The target is a nitrogenase-associated protein from Campylobacterales, and the sequence used may represent a single domain of it. The site comprises a helical stretch near the N terminus, the loop leading into it, and residues from the C-terminal part of the chain.

Target sequence: MQFLLKPTVIFYEKTGCLGNARQKSLLKKHGVEFEVRSMLDTVWTKESLEPFFDGLEVEQIINPFAPAIKNSEITVESLSKEQAVELMIQEPILIKRPLLQINQQYFCGFDISILNAVLNIHMPIPENINTCTSSEICKSV

The binder is a 122-residue nanobody (VHH), starting from this sequence: QVQLVESGGGLVQPGGSLRLSCAASGRGAGGIFSDVAAWFRQAPGQGLEAVATIEDDDDDTYYADSVKGRFTISRDNSKNTLYLQMNSLRAEDTAVYYCAAPDGDDYYSDYWGQGTLVTVSS

Here is the predicted structure of the unmutated complex.
């Protein structure tokens, strides 16, 4: 019997999020094994969180459906990336879901094209590009 | 067109039990609950709350803290039906309950039911 080397994959989710559950199901169907961690139960630091956001703007890393954003308590356009990270450490619900670590690479959000390339798999690309990425906010009705 | 229809809601006293069902029908409905499915609720004047999620493994279930230990999500894929067993009901469980499942053809969209009202009152 021969074992193949597999990437180390950590999937950071919000427990009970239908969108994150759908993403995990898609990865499993394509043979990806991963460890699941709760993003809200993780003690984040600047050093542990910032690698996920390398090369990204504030609008790409913040969860626009978080209560503080929806209630206009926080205005995304007025935040620097450093300010956003400080808020996320205190309120991880503000982090765009999911976070993925694949070996030594870090990803924010579930970009199917990027993940296909990194994992050498072929998840289908969605036809409806305007679809919401969080099931708690998006309704199909 | 896939259609999700909740049933089993009603008036119940505190401490009572109800079992909600969500039946899927229509073209493309087969197996809609086999991967991922969830129950949500919305109390009067409140936002939508995720109650329970079941994943591709029936033991892989998640619950809101407010219902953990009292509610159980399950499914019967042969009947294309999702369930929520609600025990030890409390007044704060009063809400409209919705089932939801991902659209198999559009990985970012979900099908939702119309909701079933659960009222917990003495």
């Amino acid at each position: 019997m021969q074992f193949l080397l597999k990437p180390t994959v950590i999937f950071y989710e919000k427990t009970g999020c239908l969108g994150n559950a759908r993403q995990k199901s898609l990865l499993k169907k394509h043979g990806v094994e991963f460890e699941v961690r709760s993003m809200l139960d993780t003690v984040w630091t600047k050093e542990s969180l910032e690698p996920f956001f390398d090369g990204l703007e504030v609008e790409q890393i913040i969860n626009p459906f978080a209560p503080a954003i929806k209630n206009s308590e926080i205005t995304v356009e007025s935040l620097s990336k450093e300010q956003a990270v400080e808020l996320m450490i205190q309120e991880p619900i503000l982090i765009k879901r999911p976070l993925l670590q694949i070996n030594q690479q870090y990803f924010c959000g579930f970009d199917i094209s990027i993940l296909n390339a990194v994992l050498n798999i072929h998840m289908p690309i969605p036809e409806n590009i305007n679809t919401c990425t969080s099931s708690e906010i998006c309704k199909s009705v | 067109q896939v259609q999700l229809v909740e049933s089993g809601g009603g008036l119940v006293q505190p401490g009572g039990s109800l079992r909600l069902s969500c039946a899927a029908s229509g073209r493309g409905a087969g197996g809609i609950f086999s991967d991922v499915a969830a129950w949500f609720r919305q109390a009067p004047g409140q936002g939508l709350e995720a109650v329970a999620t079941i994943e591709d493994d029936d033991d892989d279930t998640y619950y809101a803290d407010s219902v953990k230990g009292r509610f159980t999500i399950s499914r019967d894929n042969s009947k294309n039906t999702l369930y929520l067993q609600m025990n030890s009901l409390r007044a704060e469980d009063t809400a409209v309950y919705y089932c939801a499942a991902p659209d198999g053809d559009d990985y970012y969209s979900d099908y939702w039911g119309q909701g079933t009202l659960v009222t917990v009152s003495s």

All structures and outcomes here are computed rather than measured, with each effect on binding judged from a predicted interface. Each mutant is made from, and compared with, the best design so far, termed the incumbent.

In the starting model, binder residues V36, F40 and P102 gather around target L18. The binder's acidic D35, E55, D56 and D110 form salt bridges with target K29, K24, K28 and R22, respectively.

Consider Y62W, which is predicted to leave binding about the same. In CDR2, Y62 rests against target T15. The larger tryptophan also reaches target G16, but binder T53 stops packing there, so the mutation may simply trade one contact for another. The starting design remains the incumbent.

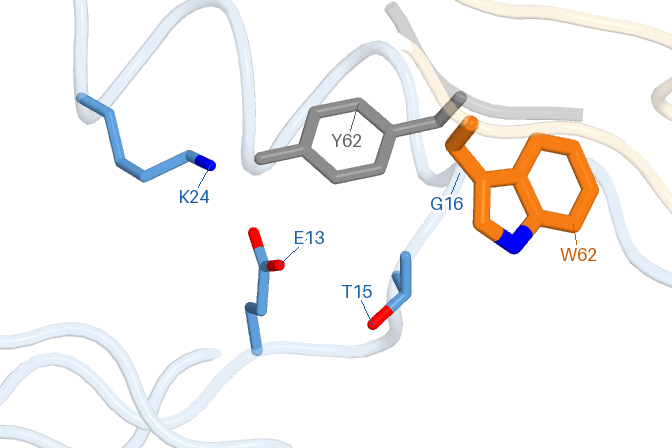
Y62W beside target T15 and G16, with the old side chain in gray, the new one in orange and target residues in blue. Each close-up shows one of several predicted models, with close polar atoms joined by dashes; the discussion ignores those that don't recur across predictions.

In this binder, D35R+Y107E reduces predicted binding. D35 in CDR1 pairs with target K29, while Y107 in CDR3 lies against target R22, L26 and P124 and hydrogen-bonds to R22 through its backbone. The mutant cannot be placed reliably on the target and is dropped. An arginine facing a lysine and a carboxylate on a partly nonpolar patch are both plausible causes.

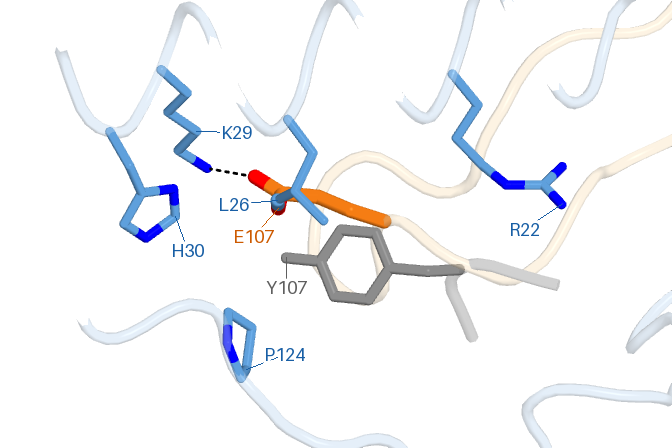
The Y107E mutation of the pair, near target R22, L26 and P124.

For A37V, the computed verdict is a loss. A37 in CDR1 only grazes target L18, and the valine mutant has no dependable binding geometry. So slight a contact does not explain the result, although there may be too little room for a branched side chain. Alanine stays.

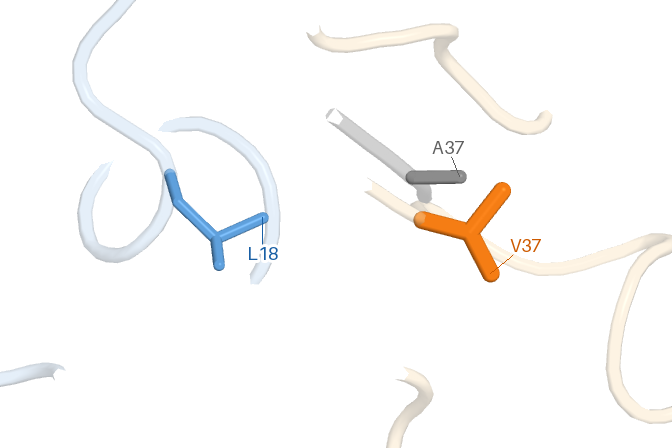
A37V and target L18.

Of the incumbent and the Y107D mutant, the better predicted binder is the incumbent. The mutation removes the ring that covers target R22, L26 and P124, and no trustworthy pose emerges. A short, charged side chain probably suits this surface poorly, despite the nearby arginine.

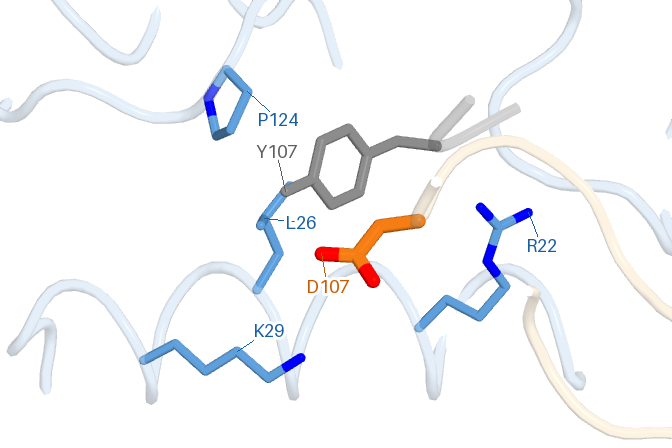
Y107D with target R22, L26, K29 and P124.

One would expect the D56W+D110Y mutant to bind more tightly than the incumbent. In CDR2, position 56 exchanges its salt bridge to target K28 for packing against S25 and K28. In CDR3, position 110 exchanges its salt bridge to target R22 for packing against L18, R22 and I137. Binder V36 and A38 gain contacts with target R22 and L18, respectively, while binder W112 leaves target K139. Aromatic rings can cover the aliphatic stems of lysine and arginine, which may be worth more here than ion pairs. Neither mutation can be credited alone, and both enter the new incumbent.

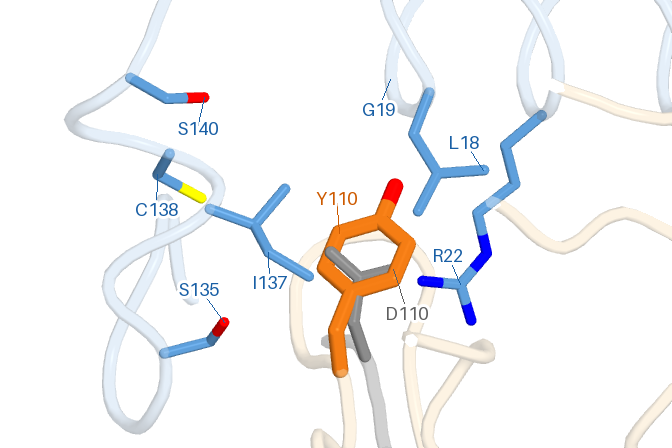
The D110Y mutation of the pair, among target L18, R22 and I137.

Consider D103Q, which has little effect on modelled binding. This CDR3 residue hydrogen-bonds to target R22 through its backbone both before and after, which probably explains why the side chain matters little. Binder Y107 gains packing against R22 without evident benefit, and the mutation is not kept.

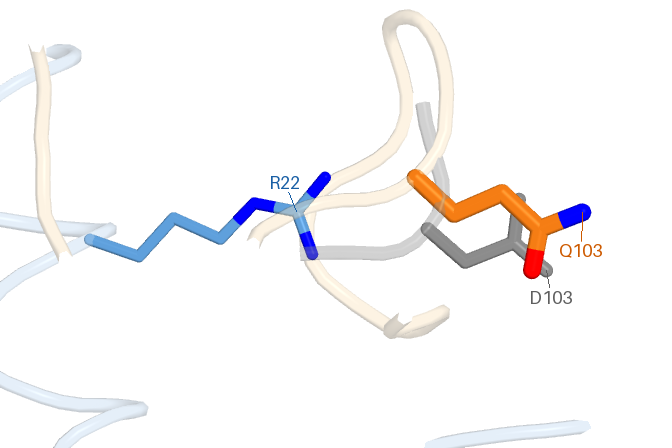
D103Q next to target R22.

In this binder, V36I lowers predicted affinity. Valine and isoleucine at this CDR1 position both touch target L18, A21 and R22, so the contacts offer no explanation. The extra carbon may crowd an already close fit against the helix. The incumbent keeps V36.

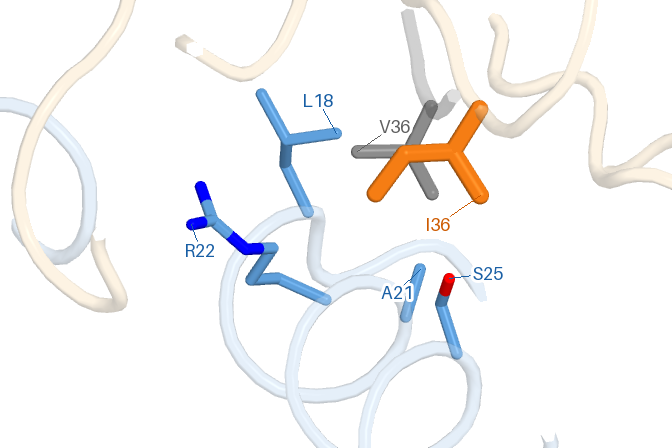
V36I facing target L18, A21 and R22.

For Y107L, the computed verdict is a gain. In the incumbent, Y107 contacts target L26, I112, P124 and P126 and makes a backbone hydrogen bond to R22. Leucine gives up that bond and the prolines, and lies against target R22, Q23, L26, F110 and I112, while binder D105 picks up target P124. A compact aliphatic group seems to settle better into this largely hydrophobic patch. The mutant becomes the incumbent.

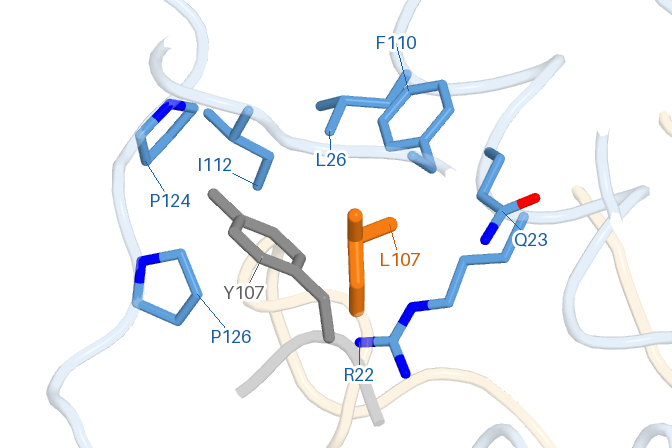
Y107L amid target R22, Q23, L26, F110 and I112.

Between the incumbent and the D35Y mutant, the prediction favors the incumbent by a wide margin. Binder D35 now makes a hydrogen bond to target S25 as well as its salt bridge to K29, whereas the mutant yields no convincing complex. Tyrosine removes the charge and adds bulk, suggesting that this part of the helix prefers a small acidic partner.

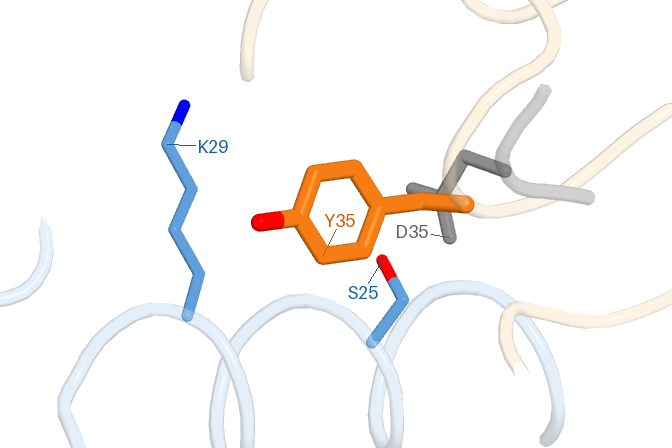
D35Y opposite target S25 and K29.

One would expect the L107F mutant to bind more weakly than the incumbent. Phenylalanine retains all of leucine's partners, adds target P126 and restores the backbone hydrogen bond to target R22. However, binder G104 loses its own backbone bond to R22, and binder D105 leaves target P124. The ring may be accommodated at the expense of the surrounding loop, and leucine is retained.

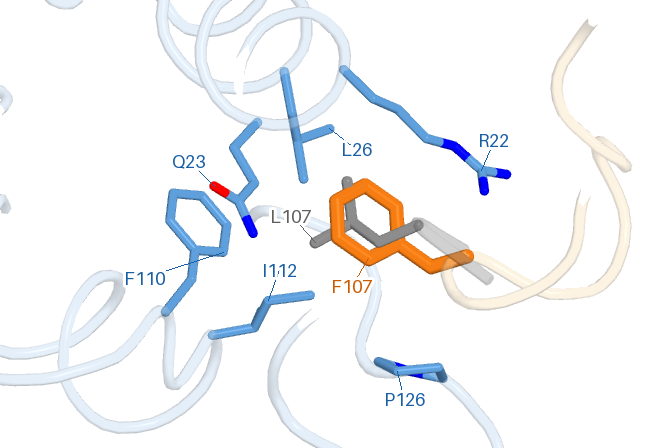
L107F with target R22, L26, F110, I112 and P126.

Consider P102Q+D106N, which is predicted to worsen binding greatly. In the incumbent's CDR3, P102 sits against target R22 and D106 against target P126. The mutant's placement is too uncertain to assign contacts. Losing the rigid proline could loosen the loop, but the two effects cannot be separated, and neither mutation is kept.

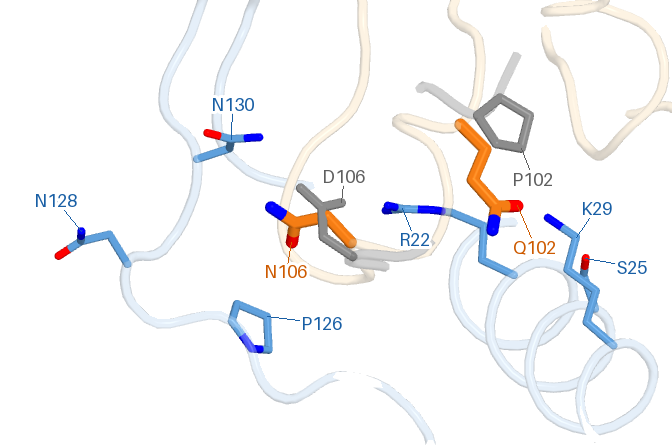
P102Q+D106N near target R22, S25 and P126.

In this binder, L107W weakens computed binding. Like phenylalanine, tryptophan keeps leucine's contacts and adds target P126 and a backbone bond to target R22, while binder D105 again loses target P124. Binder G104 keeps its bond this time, so that loss cannot account for both results. The shared feature is a bulky ring where leucine appears to fit better. The incumbent stands.

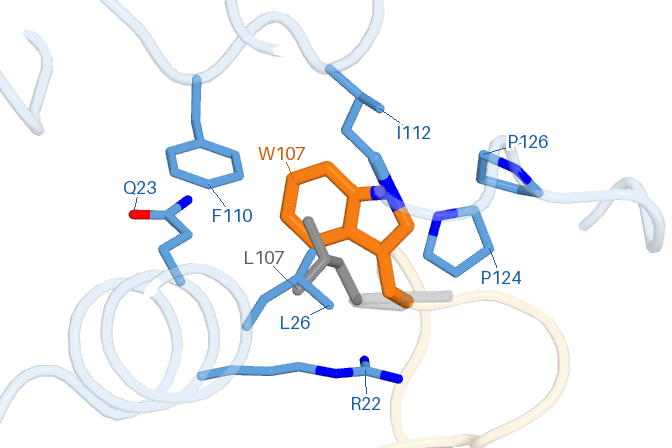
L107W with target R22, L26, F110, I112, P124 and P126.

For Y62F, the predicted verdict is a gain. Either ring rests on target T15 and G16. Elsewhere, binder Y108 gains contact with target I129, and binder framework residue F40 loses contact with target I137. The hydroxyl appears dispensable, but the unchanged local contacts do not show why removing it helps. Y62F is carried into the new incumbent.

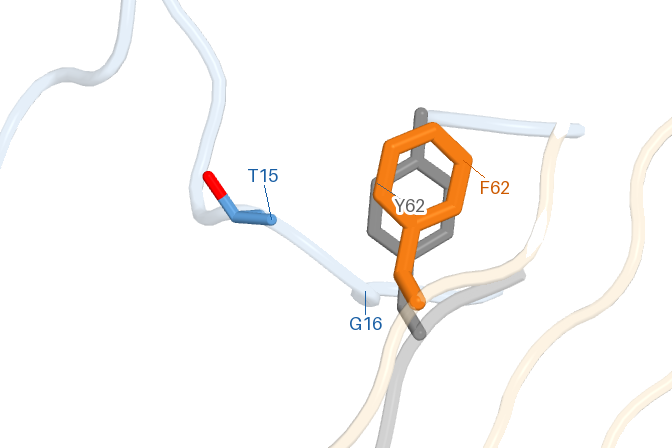
Y62F against target T15 and G16.

Of the incumbent and the W56D+P102F mutant, the incumbent is by far the better predicted binder. Its W56 spans target K24, S25 and K28, and its P102 abuts target R22. No reliable arrangement is found for the mutant. Stripping the indole from the helix and replacing proline with a large ring could each be costly, and their shares are unknown.

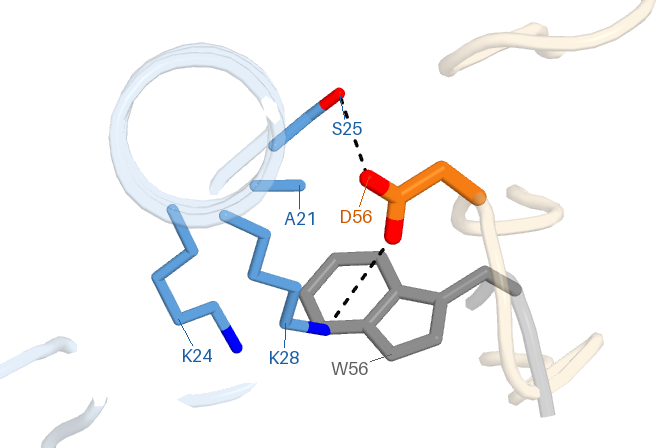
The W56D mutation of the pair, beside target K24, S25 and K28.

One would expect the S109Q+Y110W mutant to bind much more weakly than the incumbent. In CDR3, S109 makes a backbone hydrogen bond to target R22, whereas Q109 merely brushes target T131. W110 keeps the tyrosine's contacts with target L18, R22 and I137. Binder F40 regains target I137 and binder D105 forms a salt bridge with target K29, but binder T53 loses its packing on target G16 and binder D103 its backbone bond to R22. Weaker coordination of that arginine is a plausible cause, attributable to either mutation or both. The pair is discarded.

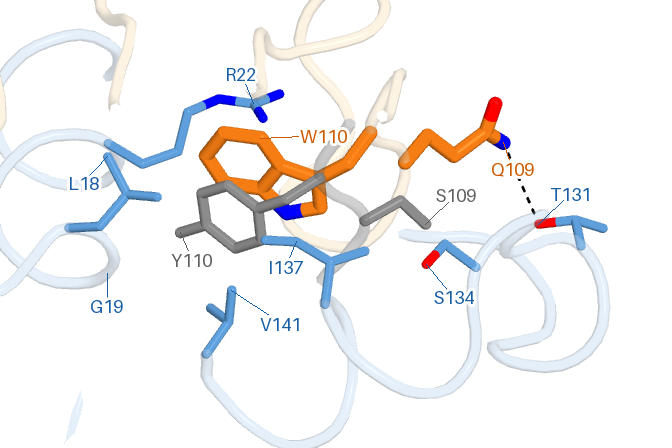
S109Q+Y110W with target L18, R22, T131 and I137.

Consider D106Q, which leaves predicted binding essentially unchanged. In the current incumbent, D106 hydrogen-bonds to target R22 through its backbone, and glutamine does the same. Binder L107 adds a backbone bond to R22 with no clear advantage. As at position 103, a main-chain contact seems to tolerate the exchange. The incumbent is retained.

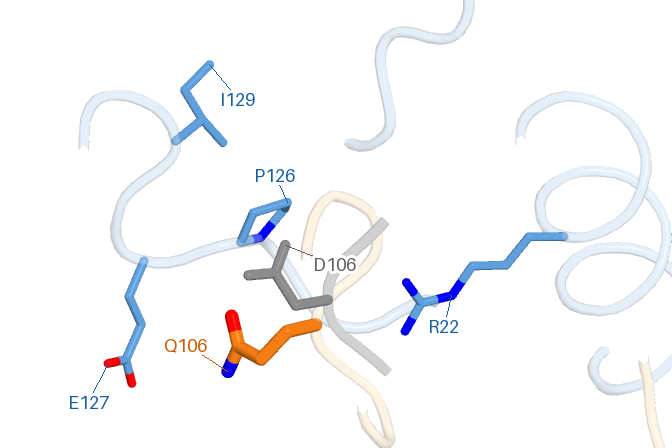
D106Q near target R22, P126, E127 and I129.

In this binder, Y110N sharply reduces predicted binding. Y110 lies across target L18, R22 and I137. Asparagine keeps only L18 of these and hydrogen-bonds to the backbone of target G16. The nanobody shifts on the target, and its D103 and G104 lose their backbone bonds to R22, suggesting that the tyrosine helps hold CDR3 in register. The mutation is not kept.

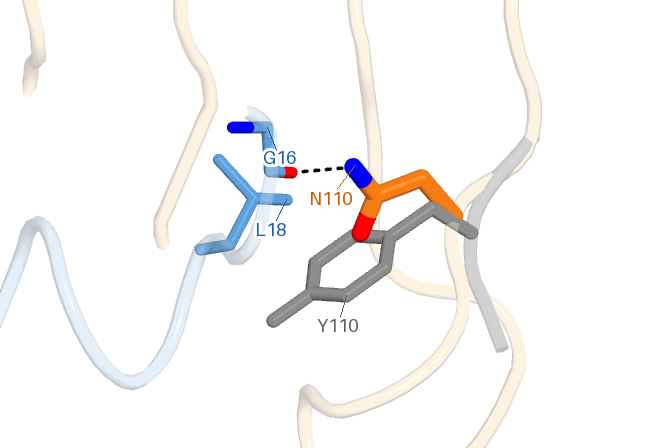
Y110N near target G16 and L18, with the old binder superposed on the new pose.

The best design overall carries D56W+Y62F+Y107L+D110Y. It is predicted to bind far better than the starting nanobody, and its interface is modelled with confidence.

Final sequence: QVQLVESGGGLVQPGGSLRLSCAASGRGAGGIFSDVAAWFRQAPGQGLEAVATIEWDDDDTFYADSVKGRFTISRDNSKNTLYLQMNSLRAEDTAVYYCAAPDGDDLYSYYWGQGTLVTVSS

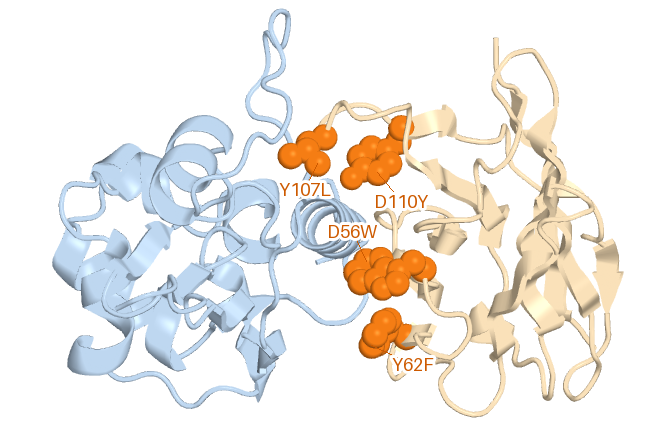
The whole final complex, with the target in pale blue, the binder in pale orange and side chains that differ from the start as orange spheres.

Taken together, the predictions favor a binder that covers target L18 and surrounds target R22. Binder V36, A38, F40 and Y110 enclose the leucine. The arginine is flanked by binder V36, P102, L107 and Y110 and hydrogen-bonded by the backbones of D103, G104, D106 and S109. Tyrosine is the favored residue at binder position 110, and leucine at 107, where it meets target L26, F110 and I112. Along the helix, the models favor valine at binder position 36, alanine at 37 and aspartate at 35, opposite target S25 and K29. Tryptophan at 56 covers target K24, S25 and K28, although its support comes only from paired mutations. Phenylalanine at 62 suits the target's T15 and G16 loop, and binder positions 103 and 106 tolerate glutamine.

The predictions disfavor added bulk at binder positions 35 to 37, an acidic or aromatic residue in place of L107, and a small polar residue such as asparagine at 110. Paired mutations that replace P102, or S109 and Y110 together, also fare very poorly. Extra contacts alone do not ensure better predicted binding: the favored side chains appear to be those that fit their patch while leaving the CDR3 backbone wrapped around target R22.